Interviewer: The target is a DNA starvation/stationary phase protection protein from Bacillales, possibly just one domain of it. The binder is a 65-residue minibinder.

Target sequence: MAIEHAHSHRHPEESAAITLNHLVANLGVLYVKLHQYHWHVKGPHFFTLHAKFEELYNDTTGYFDSFAERLLQLGERPYSTLQEFNEHAFIKEEVYQQEIHADKMVEDLVNDYRAIRDYTVKGIELAGNEGDTVTEDMLIEYKNNLDFQLWNLQAYLGKDATEGE

Starting binder: SEEERRERIREELSRRMLEYLEKKMENLRENGGPFTEEGRKINREIEAEFKDDARAYLREQEAKQ

A model of the two together, with the target as the first chain:
Amino acid sequence: MAIEHAHSHRHPEESAAITLNHLVANLGVLYVKLHQYHWHVKGPHFFTLHAKFEELYNDTTGYFDSFAERLLQLGERPYSTLQEFNEHAFIKEEVYQQEIHADKMVEDLVNDYRAIRDYTVKGIELAGNEGDTVTEDMLIEYKNNLDFQLWNLQAYLGKDATEGE
Amino acid sequence: SEEERRERIREELSRRMLEYLEKKMENLRENGGPFTEEGRKINREIEAEFKDDARAYLREQEAKQ
Repeated sequence: MAIEHAHSHRHPEESAAITLNHLVANLGVLYVKLHQYHWHVKGPHFFTLHAKFEELYNDTTGYFDSFAERLLQLGERPYSTLQEFNEHAFIKEEVYQQEIHADKMVEDLVNDYRAIRDYTVKGIELAGNEGDTVTEDMLIEYKNNLDFQLWNLQAYLGKDATEGE
Repeated sequence: SEEERRERIREELSRRMLEYLEKKMENLRENGGPFTEEGRKINREIEAEFKDDARAYLREQEAKQ
């Protein structure tokens, strides 16, 4: 059997750096989405959710910056435009054209946070396999934060943290 | 009803959640919140206190059943 181009078949299809960059894109989208919900939320829990969504987008901004700067430390180029965020994010946003019930906003965020958490877990494994202990530690810390936020969002909905997994 | 009980618990947890969010807002102003190492450490302490408080409250509500 002839040896095929070893470089094309030995190069990983996934990496910690790719994971970080996809997280940058998703956190860029999430930042805007959290502002949308912060602006538009109504109902009996307005004050709590208005404050919670603000806390979430401040939290998101911190990780967004940390992951982009880690990419630079690794010699990689972070995504840095709205076009790149939109092209590489897996979470979805919609134009706010009709009232969205506060509970639906929170349910949507639970789904997004779960997707980001699952992707982050894959990144932890990749960083560990690569011997990139700094990225691995950063992603473990982020996963801990995602679990806390998911518990909060689910508790708001009257659910256990893992309900619906 | 169980639905009314769940809503009362949800309202109280929401109120307690607002209290810890106010502490995080103060931490943001004074220490940089999630944008500094010290602010993140303080936020984790605030979160831990809320977690303990919320769990204690929920155990108390179960004991009333």

Where is the site?

Designer: It is mostly helical, with an acidic stretch around the target's Glu55 and an aromatic patch of Phe148, Trp151 and Tyr156. The binder meets it with two helices and their connecting loop. All structures and binding effects here come from computation rather than measurement.

Interviewer: Each step modifies the reference, the best design so far. We begin with R10F, L18I and Y20L in the first helix. Arg10 pairs with the target's Asp103 and hydrogen-bonds to Tyr156, Leu18 rests on Phe47 and Thr48, and Tyr20 bonds to Lys52 and Asn152. Characterise the effect.

Designer: Predicted binding suffers greatly, with no reliable placement of the binder. Phenylalanine and leucine cannot make those polar links, but the replacements cannot be judged separately.

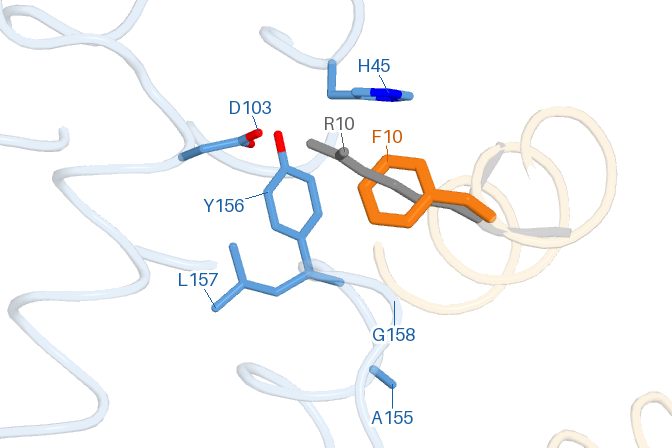
R10F overlaid on the reference pose near the target's His45, Asp103 and Tyr156, with the old side chain gray, the new orange and target residues blue. In every panel, a dashed line is a polar contact in that particular model; only those that persist from model to model count as bonds in the text.

Interviewer: Pro34, in the binder's loop, touches the target's Asn58. Weaker or stronger with P34K?

Designer: Predicted to be much weaker, with no convincing docking. Perhaps this loop position prefers a nonpolar side chain to a charged one.

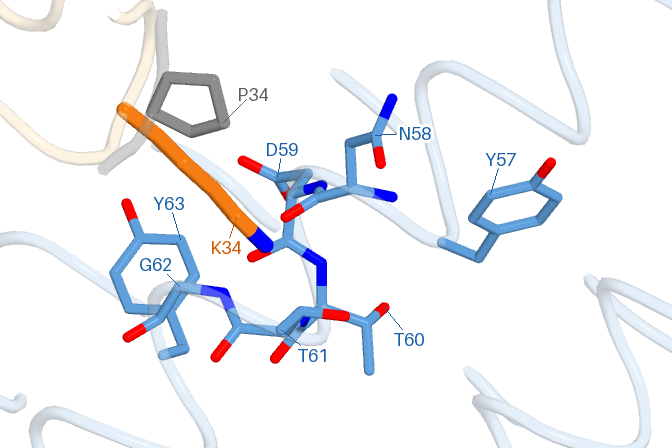
P34K overlaid on the reference pose near the target's Asn58, Asp59 and Tyr63.

Interviewer: Glu47, in the binder's second helix, lies against the target's Phe148 and near the like-charged Glu55. Does E47L raise, lower or preserve binding?

Designer: It lowers predicted binding sharply, leaving the placement uncertain. Removing the repulsion is apparently not enough; the position may need a polar tip.

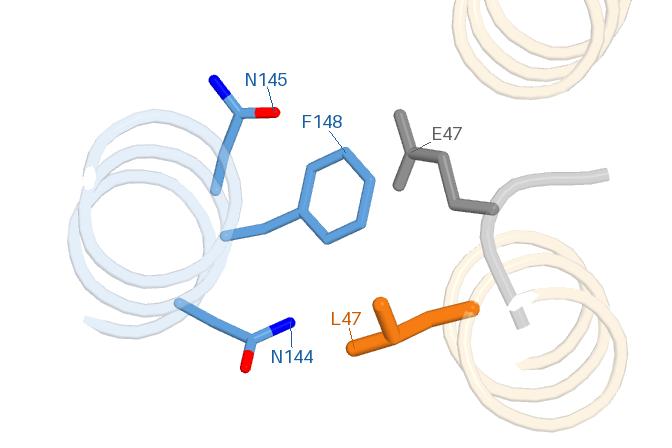
E47L beside the target's Asn144, Asn145 and Phe148.

Interviewer: Arg44, in the same helix, has no consistent target contact. Briefly: R44I and binding?

Designer: It impairs predicted binding. Isoleucine finds no steady partner either, while the binder's Ser14 loses a hydrogen bond to Thr48 and its Phe50 leaves Phe148. The effect seems indirect.

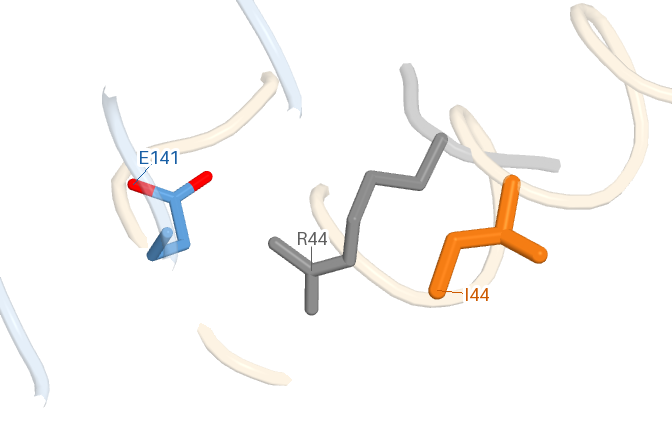
R44I near the target's Glu141.

Interviewer: Take P34L, E47Q and F50Y together. Pro34 touches the target's Asn58, Glu47 sits by Phe148 and Glu55, and Phe50 lies on Phe148 and Trp151. What is the effect?

Designer: Predicted binding improves, and all three enter the reference. Leu34 reaches the target's Asp59 and Tyr63. Gln47 sheds the charge, keeps Phe148 and hydrogen-bonds to Asn145. Tyr50 keeps both aromatic partners and bonds to Asn152. Elsewhere, the binder's Glu7 gains a bond to His45, while its Ser14 loses those to Thr48. Adding polar links while retaining packing plausibly helps, but no single replacement can take the credit.

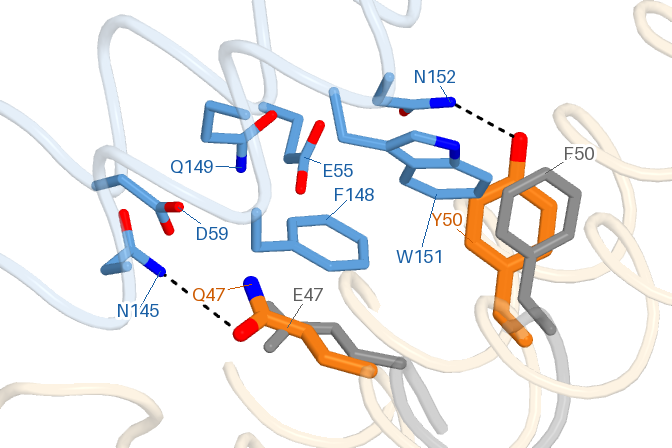
F50Y and E47Q near the target's Asn145, Phe148, Trp151 and Asn152.

Interviewer: The binder's Ala54, in the second helix, rests on the target's Trp151. Weaker or stronger with A54I?

Designer: Far weaker in the prediction, with no dependable pose. A branched side chain probably lacks room against that ring.

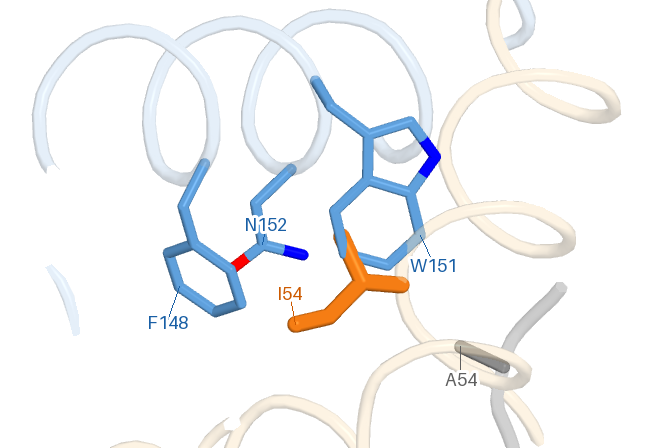
A54I overlaid on the reference pose near the target's Phe148, Trp151 and Asn152.

Interviewer: Gln47 bonds to the target's Asn145 and touches Phe148. Indicate which way Q47F moves binding.

Designer: It lowers expected binding greatly, and the binder finds no clear position. As with leucine, a purely hydrophobic side chain seems ill-suited here, despite the aromatic neighbour.

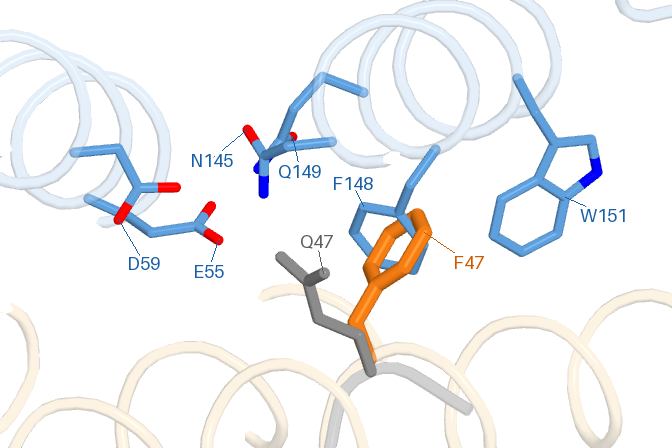
Q47F overlaid on the reference pose near the target's Glu55, Asn145 and Phe148.

Interviewer: Glu7, early in the first helix, hydrogen-bonds to the target's His45. Briefly: E7K?

Designer: It severely impairs predicted binding. Lysine makes no lasting contact, and the binder's Arg10 loses its packing and backbone bond with Tyr156. Reversing the charge may unsettle this end of the helix.

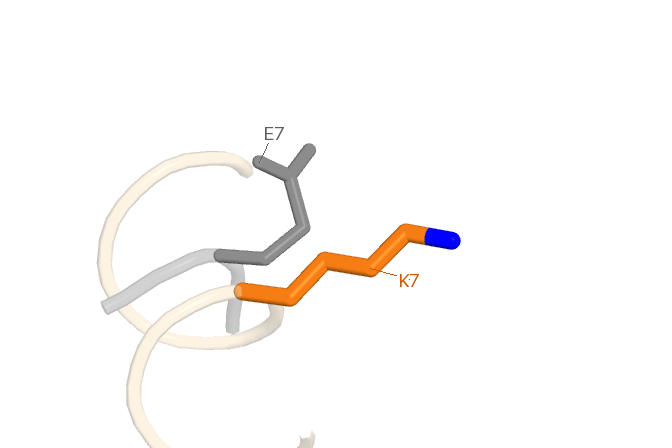
E7K, with the old binder overlaid on the new pose and no target residue near enough to draw.

Interviewer: The binder's Leu13, in that helix, only grazes the target's Ala155. Characterise L13I.

Designer: Computed binding improves, so the reference takes it. Ile13 merely brushes Ala155 and Tyr156, but the binder's Ser14 regains its bonds to Thr48 and settles against His45. Some contacts from the binder's Phe35 and Arg44 disappear. The altered shape may seat the first helix better.

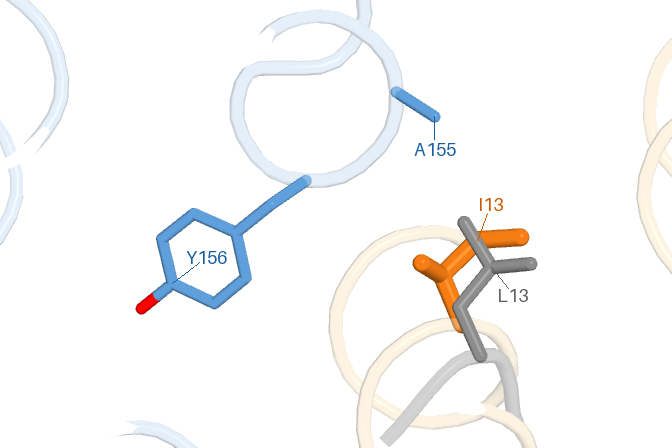
L13I beside the target's Ala155 and Tyr156.

Interviewer: Consider L21K, L34A and F35M. Leu21, in the first helix, lies on the target's Ala51, Lys52 and Glu55. In the loop, Leu34 touches Tyr63, and Phe35 touches Asp59 and Gly62. Weaker or stronger?

Designer: Much weaker as modelled, without a trustworthy pose. Putting a charge into a packed position and trimming the loop's side chains could both contribute.

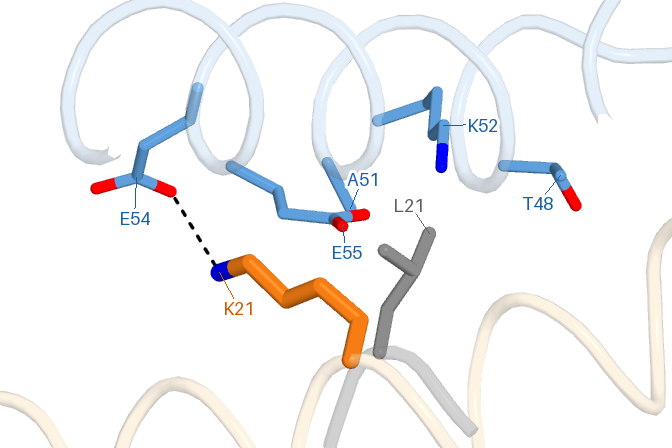
L21K near the target's Ala51, Lys52 and Glu55.

Interviewer: The binder's Met25, further along the first helix, leans on the target's Glu54. Does M25R raise, lower or preserve binding?

Designer: It lowers predicted binding greatly. Arginine forms a salt bridge with Glu54 and the loop gains contacts, though the binder's Ser14 loses its packing on His45. These changes hardly explain the drop, but a new salt bridge evidently guarantees nothing.

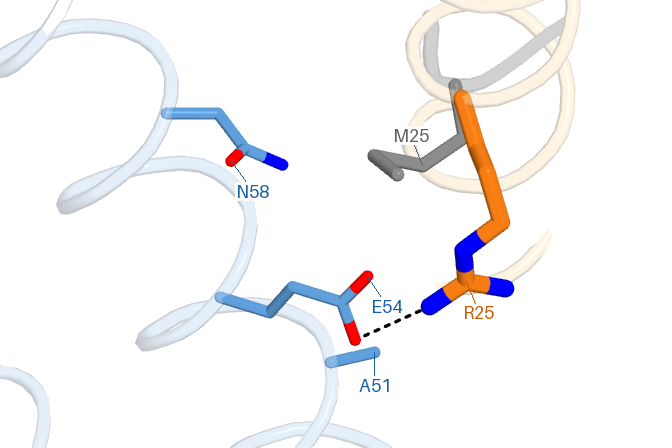
M25R near the target's Ala51, Glu54 and Asn58.

Interviewer: Leu21 still lies on the target's Ala51, Lys52 and Glu55. Briefly: L21I?

Designer: It improves predicted binding and joins the reference. The partners are unchanged, so the contacts offer no explanation; isoleucine may simply fit more snugly.

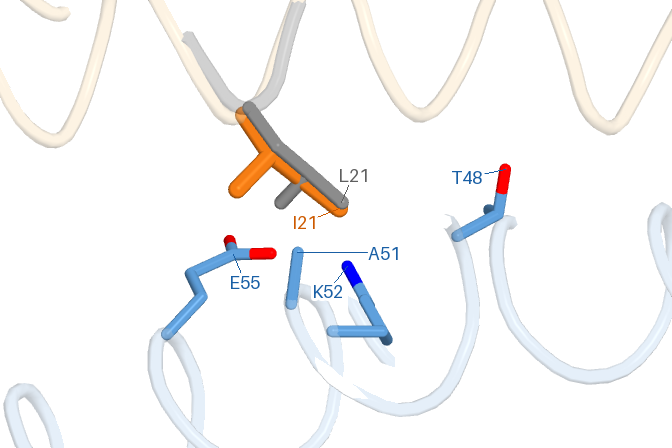
L21I beside the target's Ala51, Lys52 and Glu55.

Interviewer: Now S14L, F35L and K51L. Ser14 hydrogen-bonds to the target's His45 and Thr48, Phe35 covers Asp59, Gly62 and Tyr63, and Lys51 lies along Phe148 and Trp151. What is the effect?

Designer: Predicted binding suffers badly. Leu14 touches His45, Thr48 and Tyr156 without the hydrogen bonds, Leu35 shifts to Asp65, and Leu51 keeps only Trp151. The added hydrophobic contact probably cannot repay these losses, though their shares are unknown.

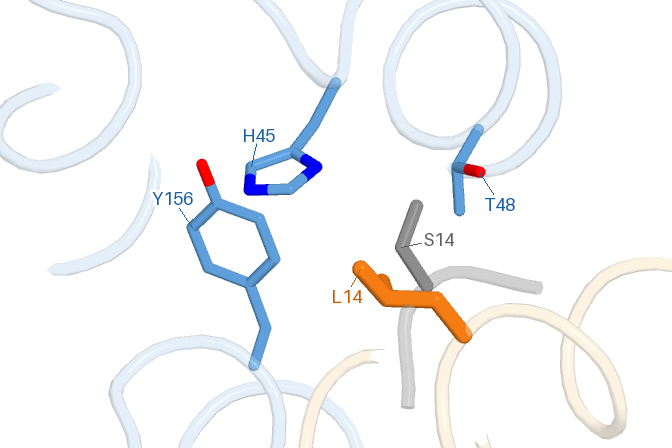
S14L near the target's His45, Thr48 and Tyr156.

Interviewer: What about R10V, L18H and Q47Y? Arg10 engages the target's His45, Asp103 and Tyr156, Leu18 rests on Phe47 and Thr48, and Gln47 now touches only Phe148. Weaker or stronger?

Designer: Expected to be far weaker, with no settled pose. Valine cannot form the salt bridge, histidine makes a hydrophobic contact polar, and tyrosine adds bulk. Any of these could matter.

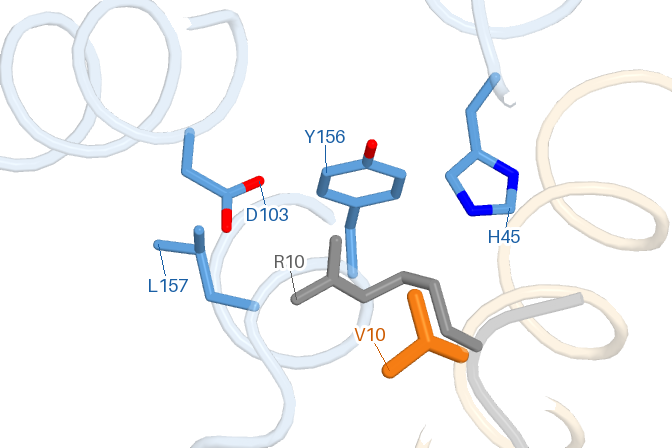
R10V overlaid on the reference pose near the target's His45, Asp103 and Tyr156.

Interviewer: Asn27, in the binder's first helix, has no regular contact with the target. Indicate what N27S does.

Designer: It raises predicted binding and becomes part of the reference. Serine has no steady partner either, and the binder's Met25, Leu28 and Leu34 each lose a contact. The interface does not account for the gain.

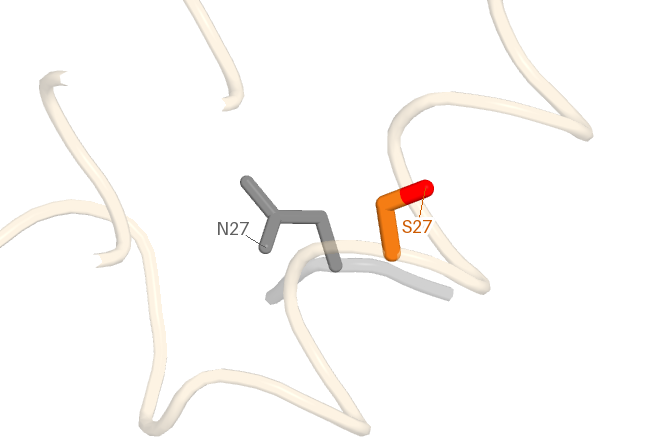
N27S, with no target residue near enough to draw.

Interviewer: Take R10L, E11H and Q47A. Arg10 holds the target's His45, Asp103 and Tyr156, Glu11 skims His45, and Gln47 touches Phe148. Briefly: their effect on binding?

Designer: They greatly impair it in the prediction. Leu10 scarcely reaches His45 and Tyr156, His11 still skims His45, and Ala47 keeps Phe148. The binder's Leu18 also leaves Phe47 and Thr48. Losing the arginine's links is a likely cause, though it is never replaced alone.

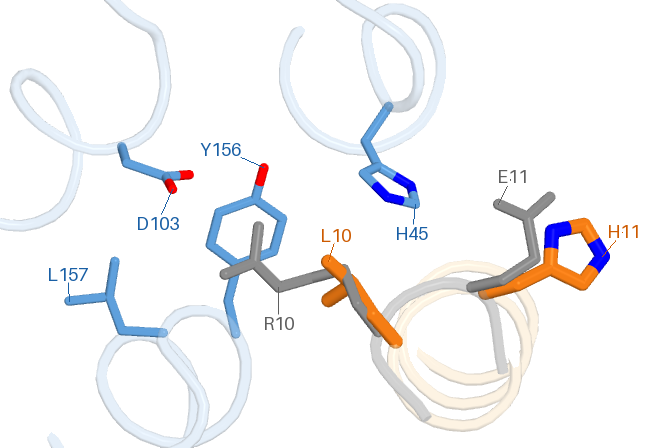
R10L and E11H near the target's His45, Asp103 and Tyr156.

Interviewer: Which design is best overall?

Designer: The one carrying L13I, L21I, N27S, P34L, E47Q and F50Y. It is predicted to bind far better than the start, with a confidently modelled interface.

Final binder: SEEERRERIREEISRRMLEYIEKKMESLRENGGLFTEEGRKINREIQAEYKDDARAYLREQEAKQ

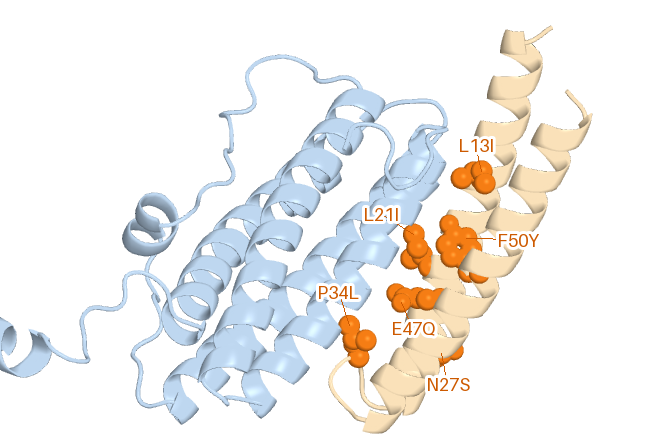
The final complex, with the target pale blue, the binder pale orange and side chains differing from the start as orange spheres.

Interviewer: What does this target want from a binder?

Designer: On the first helix, the predictions favor Arg10 for the target's Asp103 and Tyr156, and a small hydrogen-bonding Ser14 for His45 and Thr48. Hydrophobic Met17, Leu18 and Ile21 cover the target's surface from Phe47 to Glu55, while Tyr20 and Lys24 supply polar partners for Glu55. Isoleucine is preferred at binder position 13 and serine at 27.

In the loop, they favor bulky nonpolar Leu34 and Phe35 against the target's Asp59, Gly62 and Tyr63. On the second helix, they favor Arg44 opposite Glu141, a polar Gln47 beside Phe148, Tyr50 joining the aromatic patch to Asn152, and a small Ala54 against Trp151.

They argue against lysine at binder positions 7 or 34, arginine at 25, isoleucine at 44 or 54, and leucine or phenylalanine at 47. Trading the polar links of Arg10 or Ser14 for hydrophobic side chains also looks unfavourable, although that evidence comes only from combined replacements.